# Mutating a minibinder against a bacterial DUF1579 family protein

The starting design was an 88-residue helical minibinder, modelled with its first and fourth helices against the strands and loops of a bacterial DUF1579 family protein.

Target sequence: MNEPGPEAKRLAALTGTFDVVATMWPTPGSAPMVTKDLVAERKMVGILLQETIQPSPGSQVSDFQRIDYLQYSRVEGRWQYVSMDTRLPVGIMPAYSFGAEDNSKVSLQFQPIAFVGFGQQVDGKMMRSDMVISWSDNNSQTKQQHFIQADGTGTSWLAVQYEYTRRS

Starting binder sequence: METPEERKRRVEFIVEQAKQKLEVIETMDLETEEEKEDVERVKELVEKIEKGETELAEELKEALKTVAEKQRDKSLLGLFYHMLFGDP

A model of the two together, with the target as the first chain:
């Protein structure tokens, strides 16, 4: 059984309701796709921080849910993260931190997932990505996810960004 | 049941989304004349709606889906398709 520690207390400071702006870059160098009018609800479930993102009530944004969990395993000495999104066909997307982290951010590496829709020559290839969560401010955070091209170059680009602002 | 103000907001949202999605799609190689024609149709619909033909808003949504479906296999667009267009 994991004992609660300072990491769980830090996560507890991030609970509440946040306005979210999501930005996506589907390919390197593309124009951004910006989605506003999203809300995140965060709560503690034991030592885990649960977050649910969905459109605000009455929004023109089509309905969906993105659900994630973040926790620190003191037994393993690393952060564990998982996300699910009702819009994505790829299922549960787990990620883990490696090495020491500072109090201002968490760096996560996702387990590889199979690409779908990259064209018939690339379907079934594994996508790699990393995420940085910047959280030194209890009222404002970001998540930035970089994707890594499966073309042999190892080129990465900022593919997804979430910006959180605590709702008054 | 939709008020005029609600309809206006819905139409403005549809147009804004179409313009953003067009910018993404235009970074892609359009390989066939059909693909090029489909993109031009979307642009025509945006222009008409901005000039007042707001009843075309649902047609614009469907035209944009058609373009995106043909591009889905060419990039990460397939991964993001469900997030960009609302329904699988």
């Amino acid at each position: 059984m994991n004992e609660p520690g300072p990491e769980a207390k830090r996560l507890a400071a991030l609970t509440g309701t946040f306005d979210v702006v999501a930005t996506m870059w589907p390919t390197p160098g593309s124009a951004p796709m910006v989605t506003k009018d999203l809300v995140a609800e965060r709560k503690m479930v034991g030592i885990l921080l649960q977050e649910t993102i969905q459109p605000s009530p009455g929004s023109q944004v089509s309905d969906f849910q993105r659900i994630d969990y973040l926790q620190y395993s003191r037994v393993e000495g690393r952060w564990q993260y998982v996300s699910m999104d009702t819009r994505l066909p790829v299922g549960i997307m787990p990620a883990y931190s490696f090495g020491a982290e500072d109090n201002s951010k968490v760096s996560l590496q996702f387990q590889p997932i199979a690409f779908v829709g990259f064209g018939q020559q690339v379907d079934g290839k594994m996508m790699r990505s990393d995420m940085v969560i910047s959280w030194s401010d209890n009222n404002s955070q970001t998540k930035q996810q970089h994707f890594i091209q499966a073309d042999g170059t190892g080129t990465s680009w900022l593919a997804v960004q979430y910006e959180y602002t605590r709702r008054s | 049941m939709e008020t005029p103000e609600e309809r206006k907001r819905r139409v403005e949202f549809i147009v804004e989304q179409a313009k953003q999605k067009l910018e993404v799609i235009e970074t892609m190689d359009l390989e066939t004349e059909e693909e090029k024609e489909d993109v031009e149709r979307v642009k025509e619909l945006v222009e008409k709606i901005e000039k007042g033909e707001t009843e075309l808003a649902e047609e614009l949504k469907e035209a944009l889906k058609t373009v995106a479906e043909k591009q889905r296999d060419k990039s990460l667009l397939g991964l993001f398709y469900h997030m960009l267009f609302g329904d699988p």

On binder helix 1, Arg10 and Phe13 met the target loop around Gln60, while Gln20, Lys21 and Val24 gathered around target Met33. Binder Leu76, in a loop, and Phe80 and Met83, on helix 4, covered a largely hydrophobic surface that included target Met24, Pro26, Leu88, Phe115 and Phe147.

Every structure and every change in binding described here was computed by prediction, not measured. Each variant was made from the template, meaning the best design so far.

## 1. Positions 9, 10 and 13

Helix 1 received leucine in place of Arg9, lysine in place of Arg10 and methionine in place of Phe13. All three original residues reached target Gln60, Arg9 only faintly, and Phe13 also met Val61. The variant was a far poorer predicted binder. It could not be placed reliably on the target, so contacts offered no explanation.

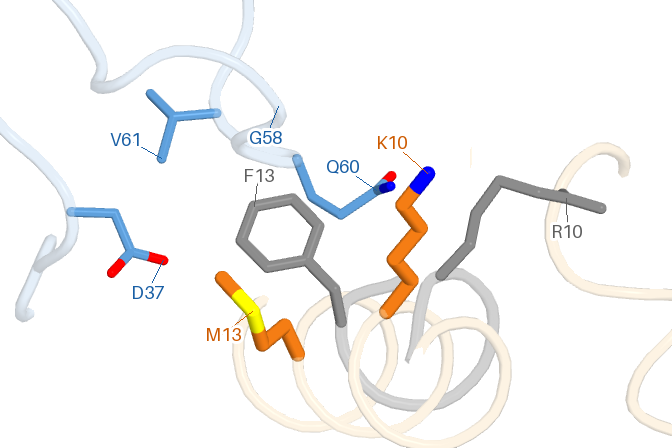
Methionine in place of Phe13 and lysine in place of Arg10 (old side chains gray, new orange), with target Asp37, Gly58, Gln60 and Val61 in blue. In every panel, a dashed line is a polar contact in that particular model; some don't hold up in repeat predictions, and the text doesn't count them.

## 2. Positions 20, 27 and 73

This variant carried asparagine in place of Gln20, isoleucine in place of Thr27 and threonine in place of Asp73. Gln20 had lain against target Met33 and hydrogen-bonded to the Val34 backbone, Thr27 had brushed the target's Ser30 loop, and Asp73 had met target Gly119. The predicted loss was large, and no dependable pose emerged. Asparagine, one carbon shorter than glutamine, may have fallen short of the backbone, although its effect was not isolated.

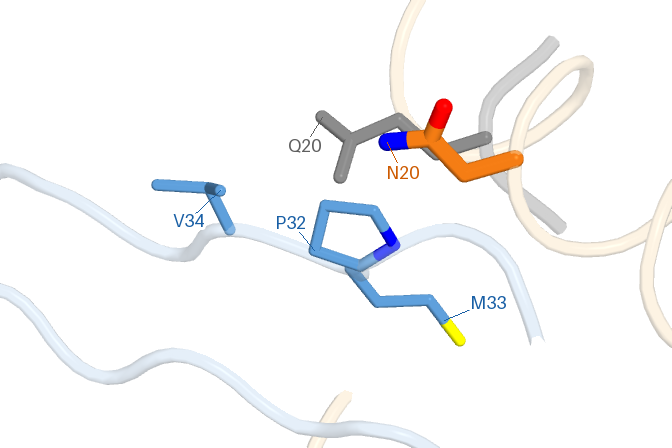
Asparagine in place of Gln20, with target Pro32, Met33 and Val34.

## 3. Positions 20, 76 and 79

Next came valine in place of Gln20, methionine in place of Leu76 and serine in place of Leu79. Gln20 had bonded to target Val34, Leu76 had sat among target Pro26, Phe115, Phe118 and Phe147, and Leu79 had grazed target Leu88. The mutations were predicted to weaken binding greatly, leaving the placement uncertain. Valine's side chain cannot hydrogen-bond and serine offers little nonpolar surface, and either could have mattered.

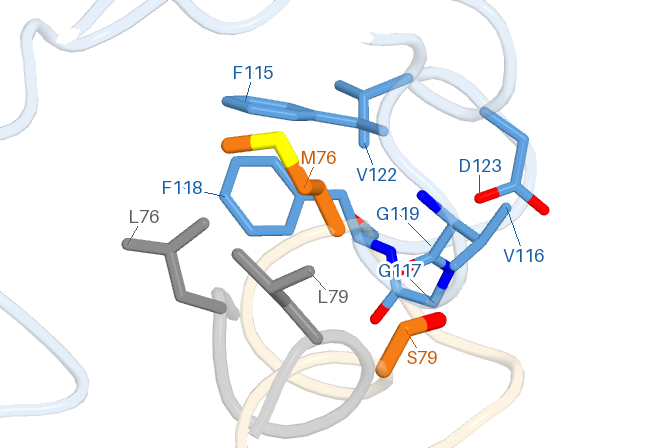
Methionine in place of Leu76 and serine in place of Leu79, laid onto the template's pose near target Phe115, Val116 and Phe118.

## 4. Positions 10, 13 and 76

Lysine in place of Arg10 and valine in place of Phe13 altered the residues facing target Gln60, while asparagine in place of Leu76 altered the one facing the target's phenylalanines. The variant ranked worse and had no convincing pose. Reduced hydrophobic surface was a possible cause.

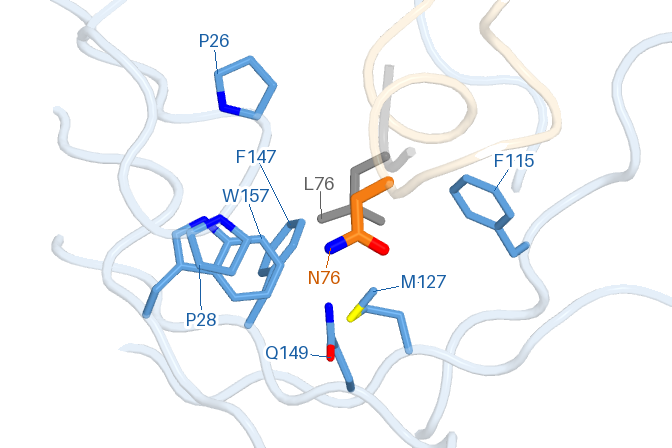
Asparagine in place of Leu76, with target Pro26, Phe115, Phe147 and Trp157.

## 5. Positions 72, 76 and 80

The mutations were lysine in place of Arg72, isoleucine in place of Leu76 and glutamine in place of Phe80. Arg72 had skimmed target Gly117 and Phe118, Leu76 had occupied the aromatic patch, and Phe80 had covered target Met24 and Pro26. Predicted binding was essentially unchanged, and the template stayed. Ile76 kept only target Phe115, while Gln80 reached target Phe147 and Trp157, perhaps compensating.

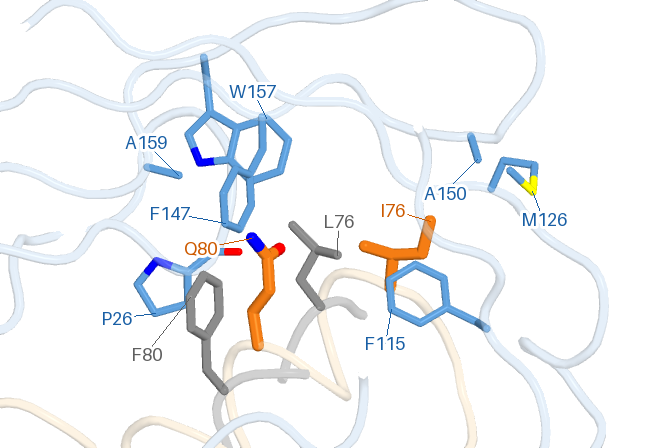
Isoleucine in place of Leu76 and glutamine in place of Phe80, with target Pro26, Phe115, Phe147 and Trp157.

## 6. Positions 27, 76 and 82

This variant combined serine in place of Thr27, proline in place of Leu76 and asparagine in place of His82. The old residues had faced the target's Ser30 loop, aromatic patch and Arg87, respectively. It ranked about level and was not kept. The binder shifted, leaving all three new residues in only light contact, which suggested that Leu76's extensive packing was dispensable.

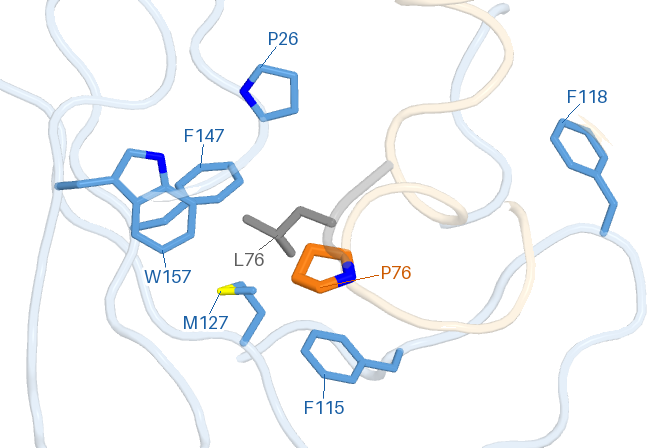
Proline in place of Leu76, with target Pro26, Phe115, Phe118 and Phe147.

## 7. Positions 17, 76 and 86

The binder received arginine in place of Gln17, glycine in place of Leu76 and proline in place of Gly86. Leu76 had filled the aromatic patch, whereas Gln17 on helix 1 and Gly86 in the tail had scarcely reached target Val34 and Ser62, respectively. The predicted gain was large, and this variant became the template.

In a shifted pose, Arg17 hydrogen-bonded to target Thr35 and the Val34 backbone, and Pro86 rested on target Met33. Gly76 made little contact, but binder Leu77 now met target Trp157, and binder Leu79 met target Pro89 and Val116. Glycine may have let helix 4 resettle while arginine secured the strand, but no mutation could be credited alone.

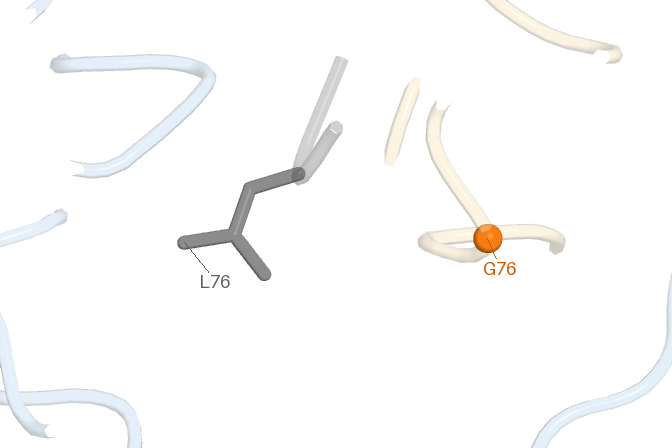
Glycine in place of Leu76, with the old binder laid onto the new pose.

## 8. Positions 13, 72 and 79

The new template was given isoleucine in place of Phe13, lysine in place of Arg72 and glutamine in place of Leu79. Phe13 had contacted target Gln60 and Val61, and Arg72 target Phe118. Leu79 had lain against target Pro89 and Val116, with a main-chain hydrogen bond to the latter. The variant ranked far worse, with no reliable placement. Polar glutamine plausibly suited that nonpolar site badly, though the other mutations may have contributed.

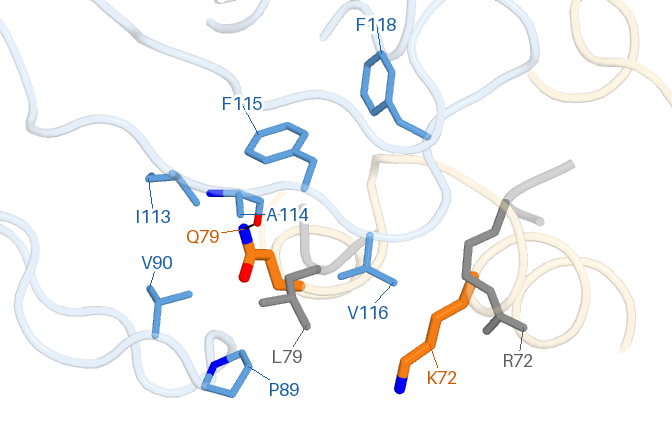
Glutamine in place of Leu79 and lysine in place of Arg72, with target Pro89, Val116 and Phe118.

## 9. Positions 6, 20 and 80

Methionine in place of Glu6 accompanied alanine in place of Gln20 and tyrosine in place of Phe80. Glu6 had brushed target Gln60, Gln20 had bonded to target Val34, and Phe80 had nestled among target Leu88, Ile113, Met127 and Phe147. Binding was predicted to weaken sharply, and the pose was unresolved. Removing the amide or burying a hydroxyl could each have been costly.

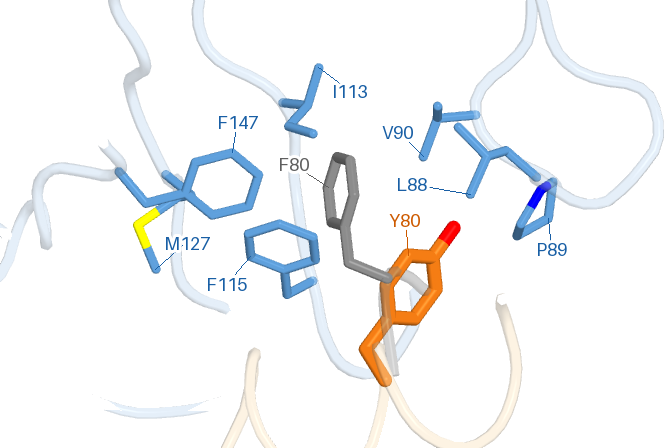
Tyrosine in place of Phe80, with target Leu88, Ile113, Met127 and Phe147.

## 10. Positions 6 and 78

Leucine was put in place of both Glu6, at the edge of target Gln60, and loop residue Gly78, which skimmed target Val116 and Gly117. The result was a poorer predicted binder. Neither leucine made much contact, and the binder moved. Despite new contacts elsewhere, Leu79 lost target Pro89, and Phe80 lost target Ile113 and Phe147. Added bulk in the loop may have displaced helix 4.

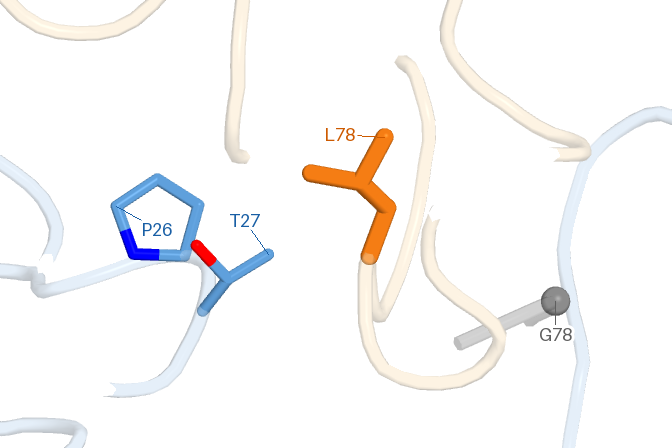
Leucine in place of Gly78, with the old binder laid onto the new pose near target Pro26 and Thr27.

## 11. Positions 7 and 21

Helix 1 took tyrosine in place of Arg7, which had no lasting target contact, and arginine in place of Lys21, which leaned on target Met33. There was no clear predicted gain or loss, so the template stood. Tyr7 stayed off the interface and Arg21 still met the methionine, probably because both basic residues have long aliphatic stems.

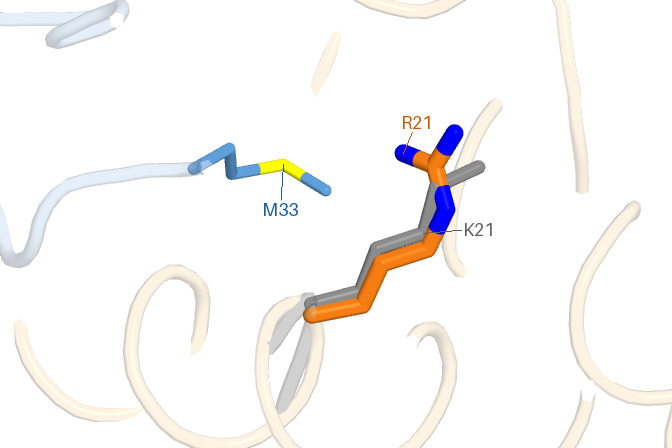
Arginine in place of Lys21, with target Met33.

## 12. Positions 13, 76 and 88

This variant had histidine in place of Phe13, methionine in place of Gly76 and serine in place of Pro88. Phe13 had covered target Gln60 and Val61, while Gly76 and Pro88 had grazed target Phe115 and Ser62, respectively. A large predicted loss followed. His13 kept the same partners, Met76 made only glancing contacts and Ser88 made no steady ones. Binder Leu77 lost target Trp157 and Leu79 lost target Pro89, suggesting that a long side chain at 76 disturbed this pose.

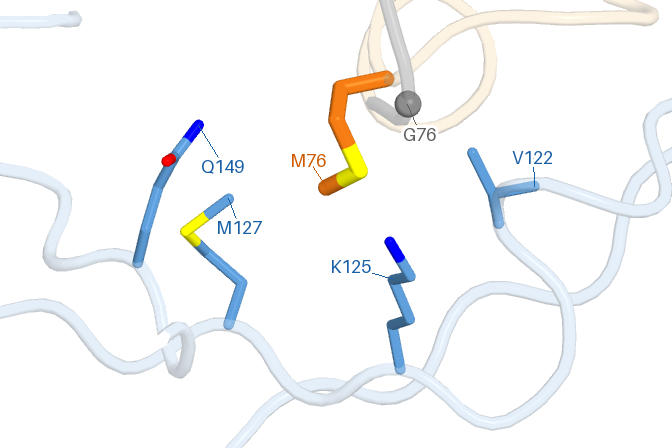
Methionine in place of Gly76, with target Val122, Met127 and Gln149.

## 13. Positions 17, 80 and 85

The mutations were isoleucine in place of Arg17, leucine in place of Phe80 and tyrosine in place of Phe85. Arg17 had bonded to target Val34 and Thr35, Phe80 had filled the hydrophobic pocket, and Phe85 had touched target Pro26 and Met33. The variant ranked much worse. In an altered pose, Ile17 lost the strand, Leu80 retained only target Phe147, and Tyr85 met target Met24 and Met33. Lost hydrogen bonds and looser packing probably both contributed.

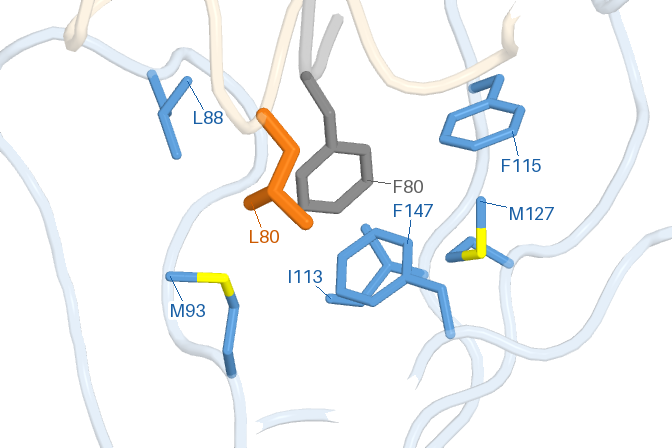
Leucine in place of Phe80, with target Leu88, Ile113, Met127 and Phe147.

## 14. Positions 21, 24 and 88

Next were leucine in place of Lys21, methionine in place of Val24 and asparagine in place of Pro88. Lys21 had lain along target Met33, Val24 had fitted between target Pro26, Ala31 and Met33, and Pro88 had brushed target Ser62. These mutations were predicted to weaken binding. Leu21 and Asn88 touched only lightly, binder Met24 missed target Ala31, and Leu77 and Leu79 lost their former packing. The longer residue at 24 may have caused the accompanying shift in pose.

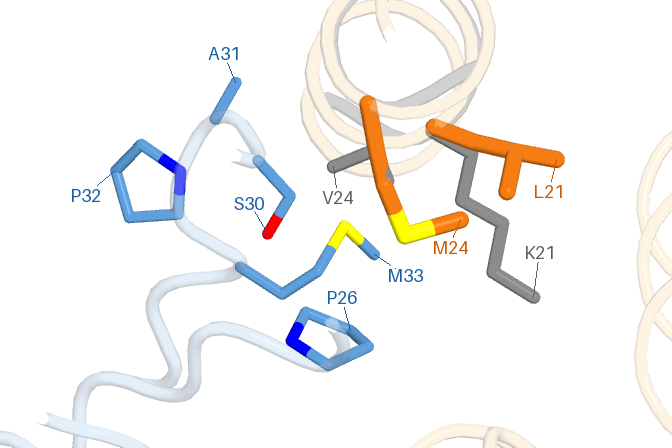
Methionine in place of Val24 and leucine in place of Lys21, with target Pro26, Ala31 and Met33.

## 15. Positions 27 and 82

Serine in place of Thr27 was paired with asparagine in place of His82. Binder Thr27 had rested on target Ser30, while His82 had no steady partner in this template. The variant was a better predicted binder and became the template.

Ser27 only grazed target Ser30 and Ala31, and Asn82 remained off the interface. Binder Tyr81 gained target Pro26, while Arg10 left target Gln60. These small changes did not clearly explain the gain. Both mutations had appeared in the neutral variant 6, so their value probably depended on context.

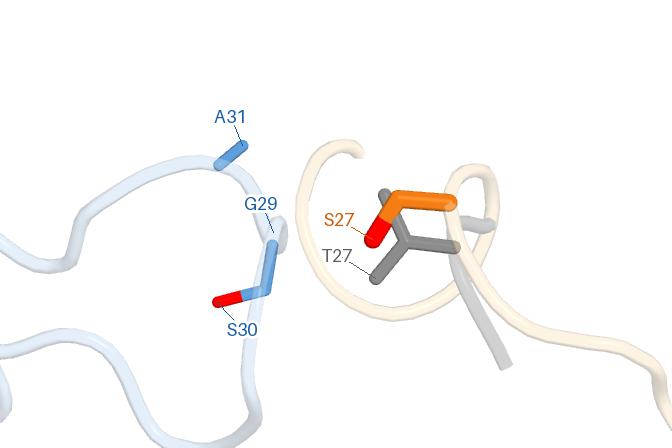
Serine in place of Thr27, with target Gly29, Ser30 and Ala31.

## 16. Positions 17 and 79

This variant carried alanine in place of Arg17, which had bonded to target Val34 and Thr35, and phenylalanine in place of Leu79, which had lain against target Pro89 and Val116. It was a much poorer predicted binder. Ala17 made no lasting contact, Phe79 moved onto target Leu88, Phe115 and Phe147, and Phe80 slid back to target Met24 and Pro26. The new ring may have competed for its neighbour's pocket just as helix 1 lost an anchor.

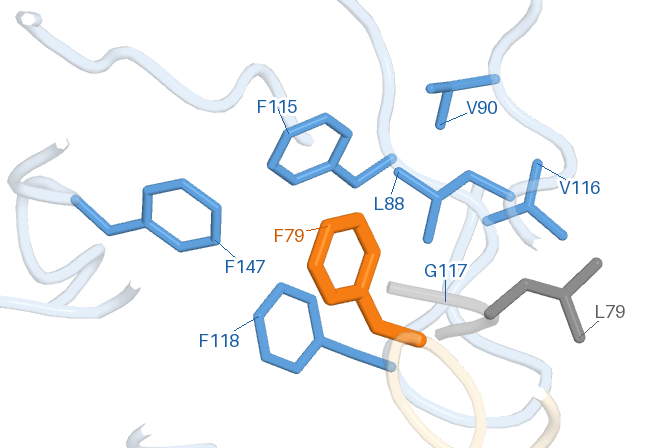
Phenylalanine in place of Leu79, with target Leu88, Phe115, Val116 and Phe147.

## What the predictions favored

The best design was variant 15, a far better predicted binder than the start. It carried Arg17, Gly76 and Pro86 from variant 7, together with Ser27 and Asn82.

Final binder sequence: METPEERKRRVEFIVERAKQKLEVIESMDLETEEEKEDVERVKELVEKIEKGETELAEELKEALKTVAEKQRDKSGLGLFYNMLFPDP

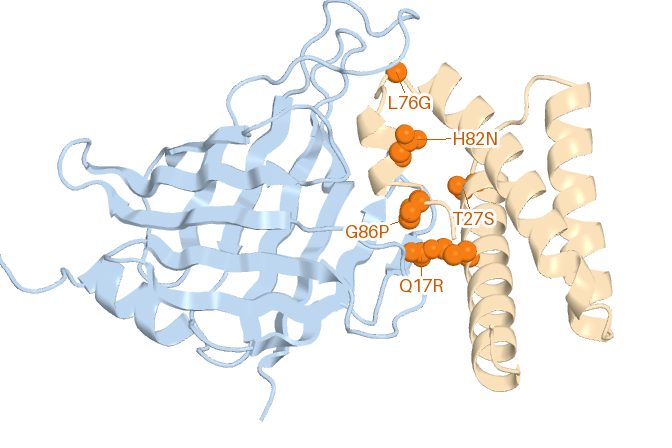
The final complex, with the target pale blue, the binder pale orange and side chains that differ from the start as orange spheres.

On helix 1, the predictions favored long hydrogen-bonding side chains, Arg17 and Gln20, along the target strand at Val34. Around them, Phe13 covered target Gln60 and Val61, while compact Val24 and either lysine or arginine at 21 lay on target Met33.

The target's hydrophobic surface favored nonpolar residues of particular shapes: Leu77 on target Trp157, Leu79 on target Pro89 and Val116, and Phe80 among target Leu88, Val90, Ile113, Phe115 and Met127. Binder Tyr81 and Met83 through Pro86 extended this cover.

Because mutations came in groups, individual preferences remained inferences. Within that limit, the predictions favored keeping glycine at binder positions 76 and 78 in the final pose, and avoiding shorter residues at 17 and 20, replacements for Phe13 or Phe80, extra bulk at 24, and polar or aromatic side chains at 79.